Q: How can an antibody grip a site that mixes exposed hydrophobic helix faces with acidic side chains, which are costly to bury without polar partners? The target is a ClpS adaptor core domain protein from unclassified Acidobacteriota.

Target sequence: MAGTTLDTDIDRSAKDDLSKLYHVIILNDDDHTFEYVIEMLQAIFGLPYATALAHTVEADSTGSSIVFTTTLKEAEHKRDQIHAYGPDWRLPHSRGSVAALVERAK

Starting Fv: VH: EVQLVQSGAEVKKPGSSVKVSCKASGGNFRYDPNSWVRQAPGQGLEWMGVIVLIVDFTNYAQKFQGRVTITADESTSTAYMELSSLRSEDTAVYYCARKVYDPLTGRMRLYWGQGTLVTVSS VL: NFMLTQPHSVSESPGKTVTISCTRSSGERIGRSVQWYQQRPGSAPTTVIYDASFRQSGVPDRFSGSIDSSSNSASLTISGLKTEDEADYYCQSKDRSTKIYVFGGGTKLTVL

The predicted pose of the binder on its target:
């Protein structure tokens, strides 16, 4: 089966990707309310309220928070979803989304 | 309703330590940052540090690094600030403060304790 | 750390408007993590403004806060001054790199 050979190559690549995990990290900024960050984390990651609140408190307190850990491709997709979430409508000076980074987990 | 009640005034000798308590009621103690601020006689406010239990985070102003320890006891909803190697210039009113996010109203409130006078004299 | 500079004192007549400035020294932009506190003699501080422009619950709407990025400063504006507004006012902001908070030196407001 031709698909089996391609699947084998993809399968080896997927194994390497799964052994390498990446953090999705949100950065604290002054352009977004707690309400925005909590709502955004729930919408994008499906987090329980208490977990979203904890990440929001962590970002506010420490400057950043690791909100998700996954494969590189999925982490980049989640980062892009964060960046597409838009400005905080509660703040007229808000110009865009929360900043997010993808970093290798180890 | 959030309330912060601090321990009573203390008189200390130079070189000793003081530990001030701040009992919180209301809010969500694990999630709410607990900060410490002091005010020397006739002077302004000075931030000392913060503890945030949910994320196991403490941070101190550089001036107090190595002399201040901020802890909390979740079972009693009480934060503590301990200042060691006391000097006469540590004479001040010490305040705890707490930042509370109310999930029902979406509003923030910053609450202050009543203050604790610590006098350092020989 | 950075410094926050406030005027030592300001005065104005009842019914008028006063603005108290809070200027961050060089380095990072001041940002919107700015609080304003009111302190009357012999009392603990109370919170007036948080996050640059939000009034704490119970604070009259004649109190407002703003940021001026060009001067790297925050401002507390009190319109319709009343004699009970006479107090010391402190700004506070966060150093994003160290996660330390810094207070301004305080401003004594006199209402004549």

A: It needs to match both kinds of surface. All structures and substitution effects here are computed predictions, not measurements. Numbering is sequential along each chain; binder residues carry VH or VL, and unprefixed residues are the target's. The parent is the best design so far.

Q: What do VH Tyr31Asn and VL Phe54Trp do?

A: The tyrosine rests on Leu53 and Ala54, the phenylalanine on Thr33 and Leu91. Predicted affinity decreases. Asparagine only grazes Leu53 and Val57, while tryptophan lies against Arg90, so lost hydrophobic packing may be responsible.

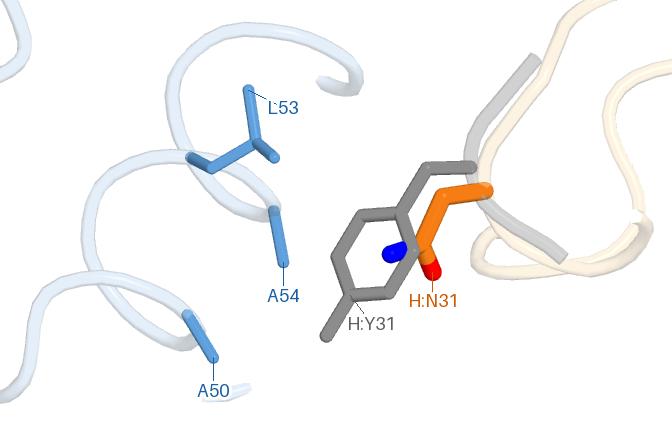
VH Tyr31Asn near Leu53 and Ala54, with the old side chain gray, the new orange and target residues blue. Throughout, dashed lines are the polar contacts of just the one model drawn; the description keeps to bonds found in a majority of the models.

Q: And VH Tyr101Asn with VL Arg32Thr?

A: The CDR-H3 tyrosine covers Phe34, Glu35 and Ile38; the CDR-L1 arginine hydrogen-bonds to His93 and, through its backbone, Asp30. Predicted affinity decreases sharply. No reliable pose emerges, though both replacements plausibly leave gaps.

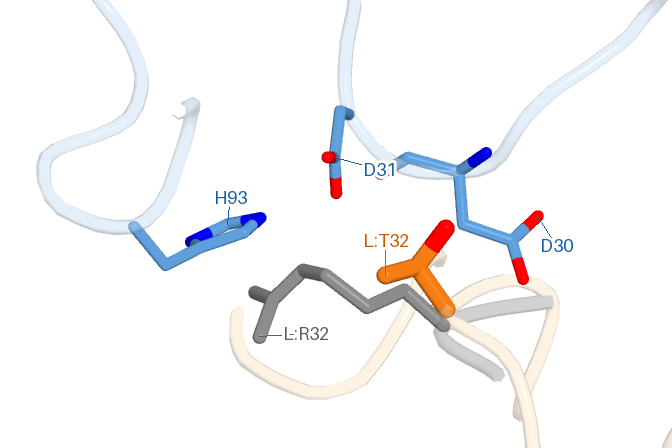
VL Arg32Thr overlaid on the parent's pose, near Asp30 and His93.

Q: What if VH Tyr101Asn comes with VL Arg32Tyr instead?

A: The same contacts are at stake, and the pair is expected to reduce affinity. Asparagine keeps only Phe34, while the new tyrosine meets Asp30 and His93. The loss is smaller than with threonine, suggesting that the ring fits better in this background.

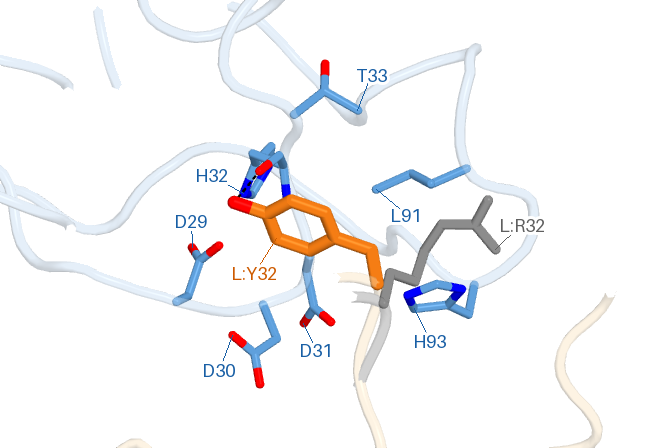
VL Arg32Tyr near Asp30 and His93, with the parent overlaid on the variant's pose.

Q: How about VL Arg32Tyr, VL Phe54Tyr and VL Lys94Tyr?

A: Arginine contacts Asp30 and His93, phenylalanine Thr33 and Leu91, and lysine the Asp60 backbone. Predicted affinity is essentially unchanged, so the parent stays. VL Tyr32 retains both partners, VL Tyr54 skims Arg90 and Leu91, and VL Tyr94 bonds to the Ser61 backbone. New backbone hydrogen bonds from VH Gly106 to Phe34 and Glu35 may offset packing lost at Glu35 and Tyr49.

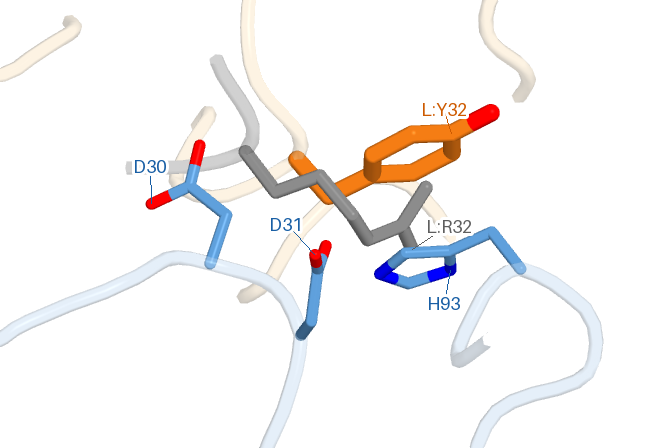
VL Arg32Tyr beside Asp30, Asp31 and His93.

Q: What follows from VH Val52Ala and VH Val55Thr?

A: The first valine brushes Val57 and Ser61; the second sits against Glu58. Together the substitutions are predicted to destabilize the complex greatly. The pose is uncertain, but both remove nonpolar surface that may help seat this helix.

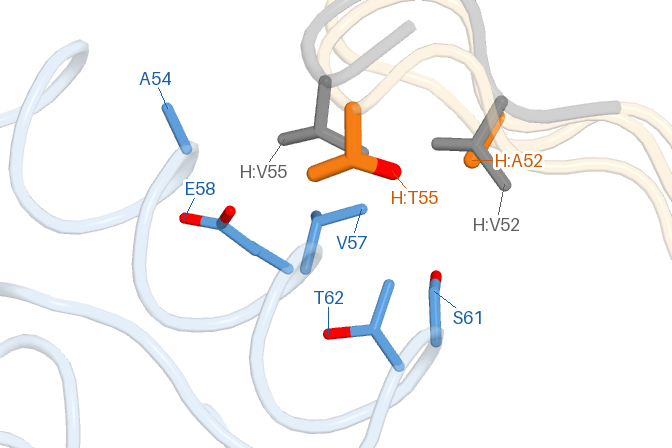
VH Val52Ala and VH Val55Thr near Val57, Glu58 and Ser61.

Q: And VH Pro33His with VH Phe57Gln?

A: Proline has no consistent contact, while the CDR-H2 phenylalanine lies over Ser61 and Thr62. A large decrease in affinity is predicted, with no dependable pose. Either losing the flat ring or reshaping CDR-H1 could contribute.

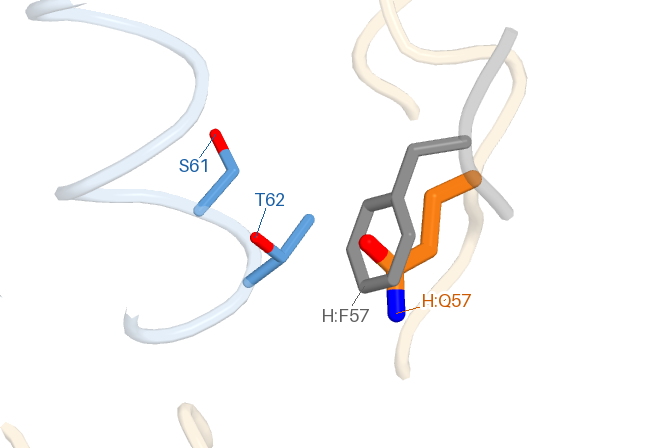
VH Phe57Gln beside Ser61 and Thr62.

Q: What about VH Tyr31Met, VH Ile54Asn and VH Pro103Ile?

A: Tyrosine meets Leu53 and Ala54, isoleucine grazes Ala54 and Val57, and proline rests on Tyr49. Expected affinity holds level, and the variant is set aside. Methionine adds Val57, asparagine brushes Ala54 and the new isoleucine keeps Tyr49. The pose shifts: VL Arg32 gains a salt bridge to Asp60 while VH Tyr101 loses Glu35 and Ile38, perhaps an even trade.

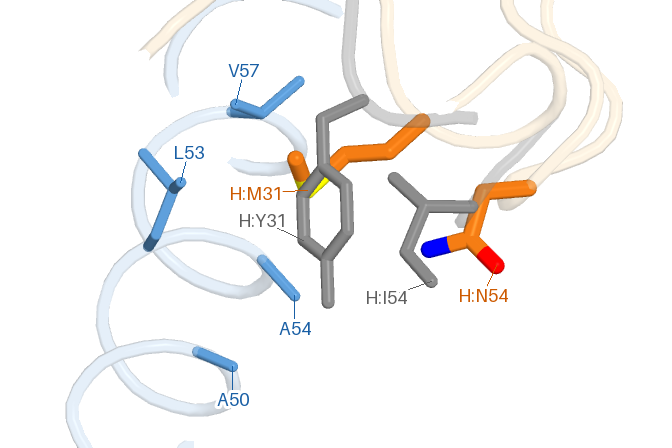
VH Tyr31Met and VH Ile54Asn near Leu53, Ala54 and Val57.

Q: How do VH Phe57Asp, VH Gly106Asp and VL Arg96Gly fare?

A: Phenylalanine covers Ser61 and Thr62, glycine lightly touches Glu35, and arginine forms a salt bridge with Asp30. The set is expected to reduce affinity severely. New contacts cannot be assigned, but adding carboxylates and removing a cation probably suits this acidic surface poorly.

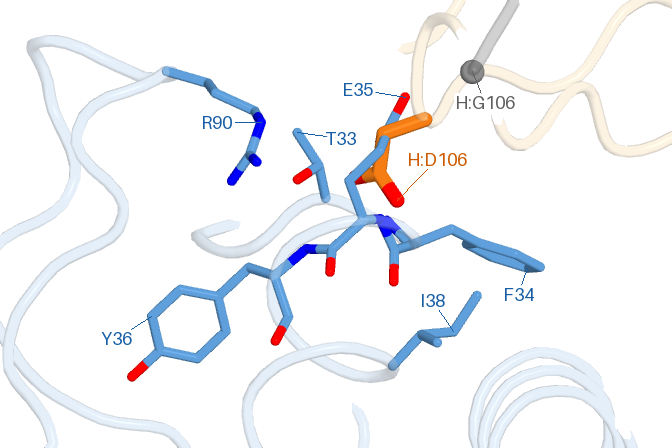
VH Gly106Asp overlaid on the parent's pose, near Phe34 and Glu35.

Q: And VH Val52Pro with VL Arg32Val?

A: The original valine skims Val57 and Ser61; arginine bonds to Asp30 and His93. This variant is predicted to destabilize the complex. Proline packs against Val57, and VL Val32 contacts Asp30, Asp31 and Leu91. However, VH Lys99 loses its Asp60 salt bridge and VH Tyr101 leaves Phe34 and Glu35, which likely outweighs the added packing.

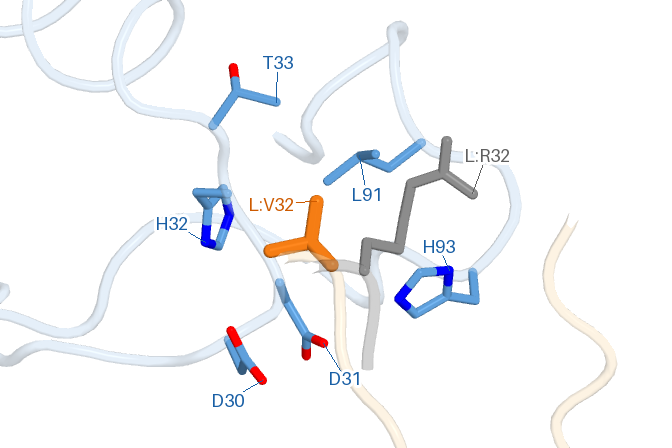
VL Arg32Val near Asp30, Asp31 and Leu91, with the parent overlaid on the variant's pose.

Q: What happens with VH Tyr31Gly and VH Phe57Leu?

A: The tyrosine ring covers Leu53 and Ala54, the phenylalanine ring Ser61 and Thr62. Predicted affinity decreases steeply, and placement becomes unreliable. Glycine offers no side chain, and branched leucine may imitate a flat ring poorly.

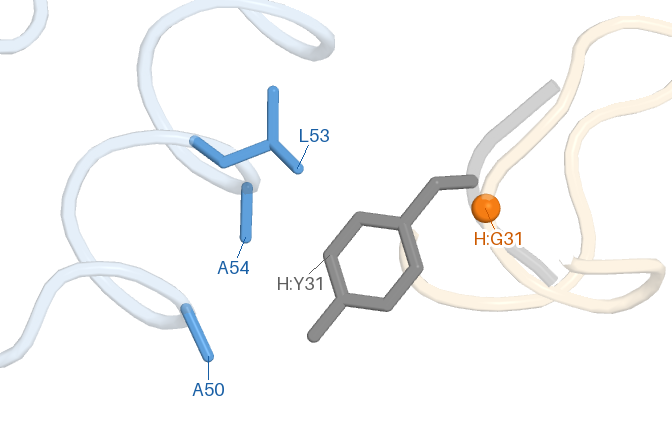
VH Tyr31Gly overlaid on the parent's pose, near Leu53 and Ala54.

Q: What of VH Phe57His, VL Phe54Ile and VL Lys99Gln?

A: In order, the old residues touch Ser61 and Thr62, Thr33 and Leu91, and Thr62. Little change in affinity is predicted, so the parent remains. Histidine preserves the packing and hydrogen-bonds to the Ser61 backbone, isoleucine keeps Leu91, and glutamine meets Ser61 and Thr62. A similarly sized ring apparently can stand in for VH Phe57.

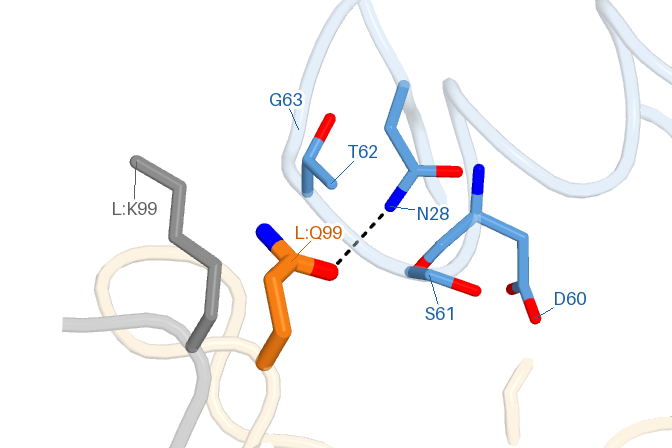
VL Lys99Gln beside Ser61 and Thr62.

Q: And VH Tyr31Trp, VH Phe57Met and VH Pro103Leu?

A: Tyrosine lies on Leu53 and Ala54, phenylalanine on Ser61 and Thr62, and proline on Tyr49. The combination is predicted to destabilize the complex strongly. No trustworthy pose explains why, but hydrophobicity alone seems insufficient.

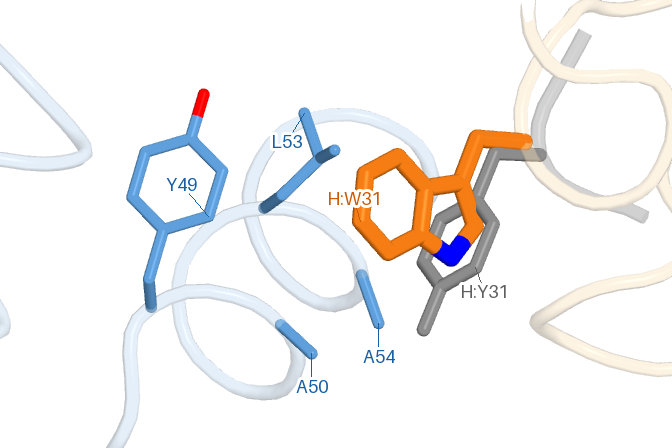
VH Tyr31Trp near Tyr49, Leu53 and Ala54.

Q: What do VH Val52Ile, VH Phe57Trp and VL Arg96Ser give?

A: Valine grazes Val57 and Ser61, phenylalanine covers Ser61 and Thr62, and arginine pairs with Asp30. Modelled affinity decreases greatly, leaving the geometry unsettled. Crowding in CDR-H2 and the missing salt bridge are both possible causes.

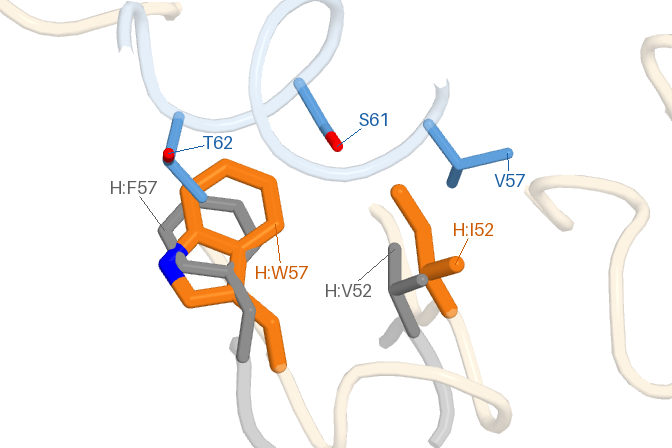
VH Phe57Trp and VH Val52Ile near Val57, Ser61 and Thr62.

Q: How about VH Lys99Tyr, VH Gly106His and VL Arg32Gln?

A: Lysine pairs with Asp60, glycine brushes Glu35, and arginine engages Asp30 and His93. These substitutions are expected to reduce affinity drastically. Without a credible pose, lost positive charge and added CDR-H3 bulk are only candidate explanations.

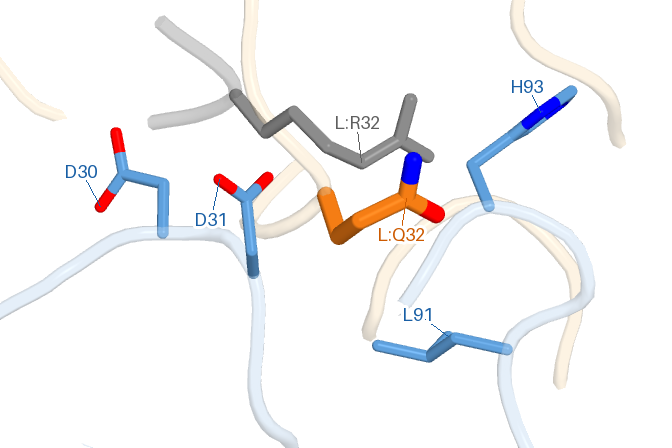
VL Arg32Gln near Asp30, Asp31 and His93.

Q: And VH Phe57Asn, VH Pro103Tyr and VL Ser33Tyr?

A: Phenylalanine contacts Ser61 and Thr62, proline meets Tyr49, and serine just reaches Asp30. Predicted affinity decreases by a wide margin. The arrangement is unresolved; one site loses a ring while the others may lack room for one.

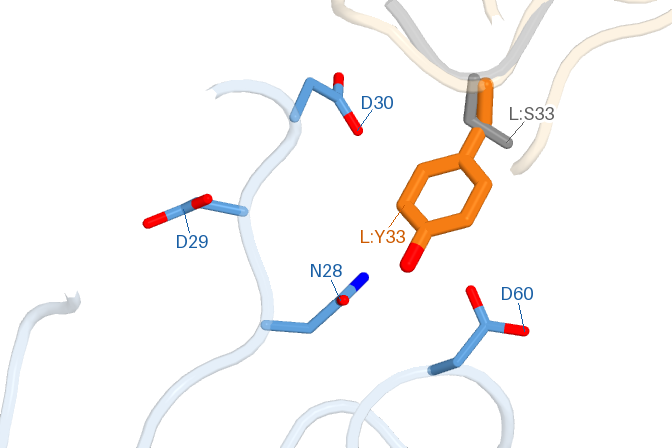
VL Ser33Tyr overlaid on the parent's pose, near Asp30 and Asp60.

Q: What about VH Leu110Ile with VL Lys99Arg?

A: Leucine has no persistent target contact, and the CDR-L3 lysine leans on Thr62. Predicted affinity increases, and this variant becomes the parent. Arginine keeps Thr62 and hydrogen-bonds to Asn28 and the Asp60 and Ser61 backbones, although VH Tyr101 loses Glu35. The guanidinium's spread of donors is a plausible reason, but isoleucine, still without steady contact, could act indirectly.

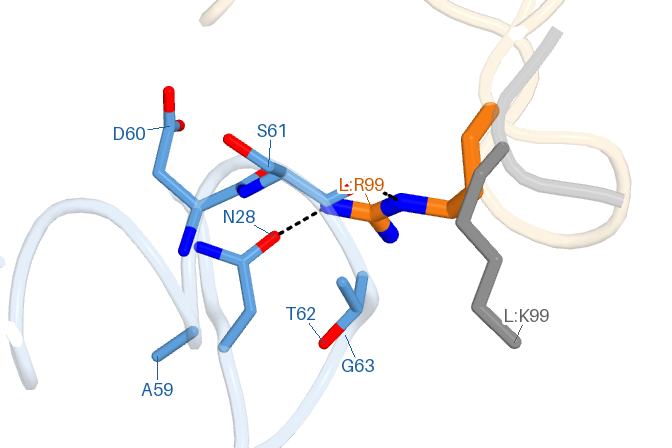
VL Lys99Arg near Asn28, Asp60, Ser61 and Thr62.

Q: What do VH Met108Asn and VL Arg32Tyr do to that parent?

A: Methionine touches Phe34, and arginine now engages just Asp30. The pair is predicted to stabilize the complex and is carried forward. Asparagine retains Phe34. Tyrosine bonds backbone to backbone with Asp30, packs against Asp30, Asp31, Leu91 and His93, and hydrogen-bonds to the His93 backbone. Spanning both target loops may help, but earlier variants with this tyrosine show no gain, so context seems to matter.

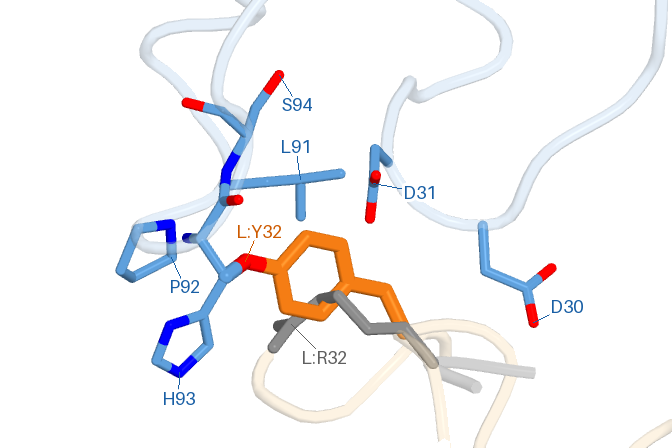
VL Arg32Tyr among Asp30, Asp31, Leu91 and His93.

Q: And VH Asn28Ser, VH Ile54Val and VL Tyr32Asn?

A: Asparagine skims Leu53, isoleucine rests on Val57, and tyrosine spans those loops. The variant is expected to enhance affinity and becomes the parent. Serine makes no steady contact, and valine grazes Ala54 and Val57. VL Asn32 keeps the backbone pairing and Leu91, adding side-chain hydrogen bonds to Asp31 and the Asp30 backbone. Elsewhere, VH Tyr31 gains Ala50 and VL Phe54 gains Arg90, while VH Asn108 leaves Phe34. A compact amide may suit the acidic loop, though its effect is not isolated.

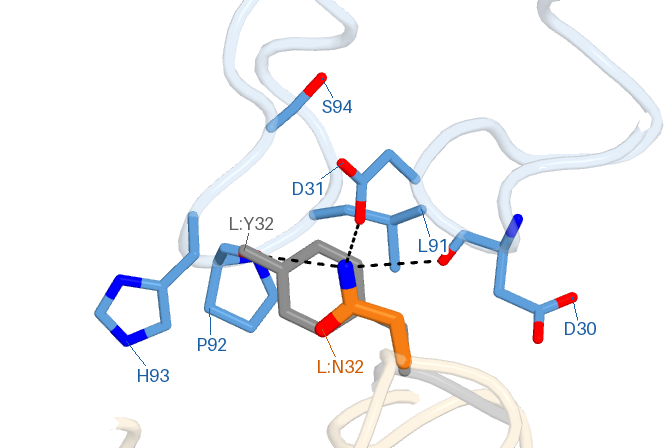
VL Tyr32Asn near Asp30, Asp31 and Leu91.

Q: Which design comes out best overall?

A: The one carrying VH Asn28Ser, VH Ile54Val, VH Met108Asn, VH Leu110Ile, VL Arg32Asn and VL Lys99Arg, with predicted affinity far above the start.

Its sequence: VH: EVQLVQSGAEVKKPGSSVKVSCKASGGSFRYDPNSWVRQAPGQGLEWMGVIVLVVDFTNYAQKFQGRVTITADESTSTAYMELSSLRSEDTAVYYCARKVYDPLTGRNRIYWGQGTLVTVSS VL: NFMLTQPHSVSESPGKTVTISCTRSSGERIGNSVQWYQQRPGSAPTTVIYDASFRQSGVPDRFSGSIDSSSNSASLTISGLKTEDEADYYCQSKDRSTRIYVFGGGTKLTVL

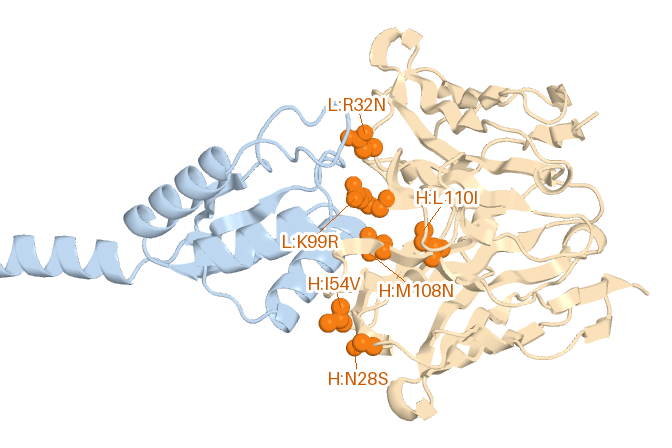
The final complex, with the target pale blue, the binder pale orange and side chains that differ from the start as orange spheres.

Q: What does this target want from a binder?

A: The predictions favor aromatic packing on the helices: VH Tyr101 against Phe34, Glu35, Ile38, Tyr49 and Leu53, VH Tyr31 against Ala50, Leu53 and Ala54, and a phenylalanine-sized ring at VH 57 over Ser61 and Thr62. VH Val55, VH Pro103 and VL Phe54 add nonpolar contact around them.

Near the acidic residues, they favor cations and hydrogen-bond donors. VH Lys99 pairs with Asp60, VL Lys94 with Asp30 and Asp60, and VL Arg29 with Asp31, albeit close to the like-charged Arg95. VL Arg99 reaches Asn28 and the Asp60 backbone, and VL Asn32 bonds to Asp30 and Asp31.

They disfavor variants that put small residues at VH 31 or VH 101, replace VH Phe57 with tryptophan or a nonaromatic residue, add carboxylates, or remove VH Lys99 or VL Arg96. Because the substitutions come in groups, these preferences are firmer for the combinations than for any single position.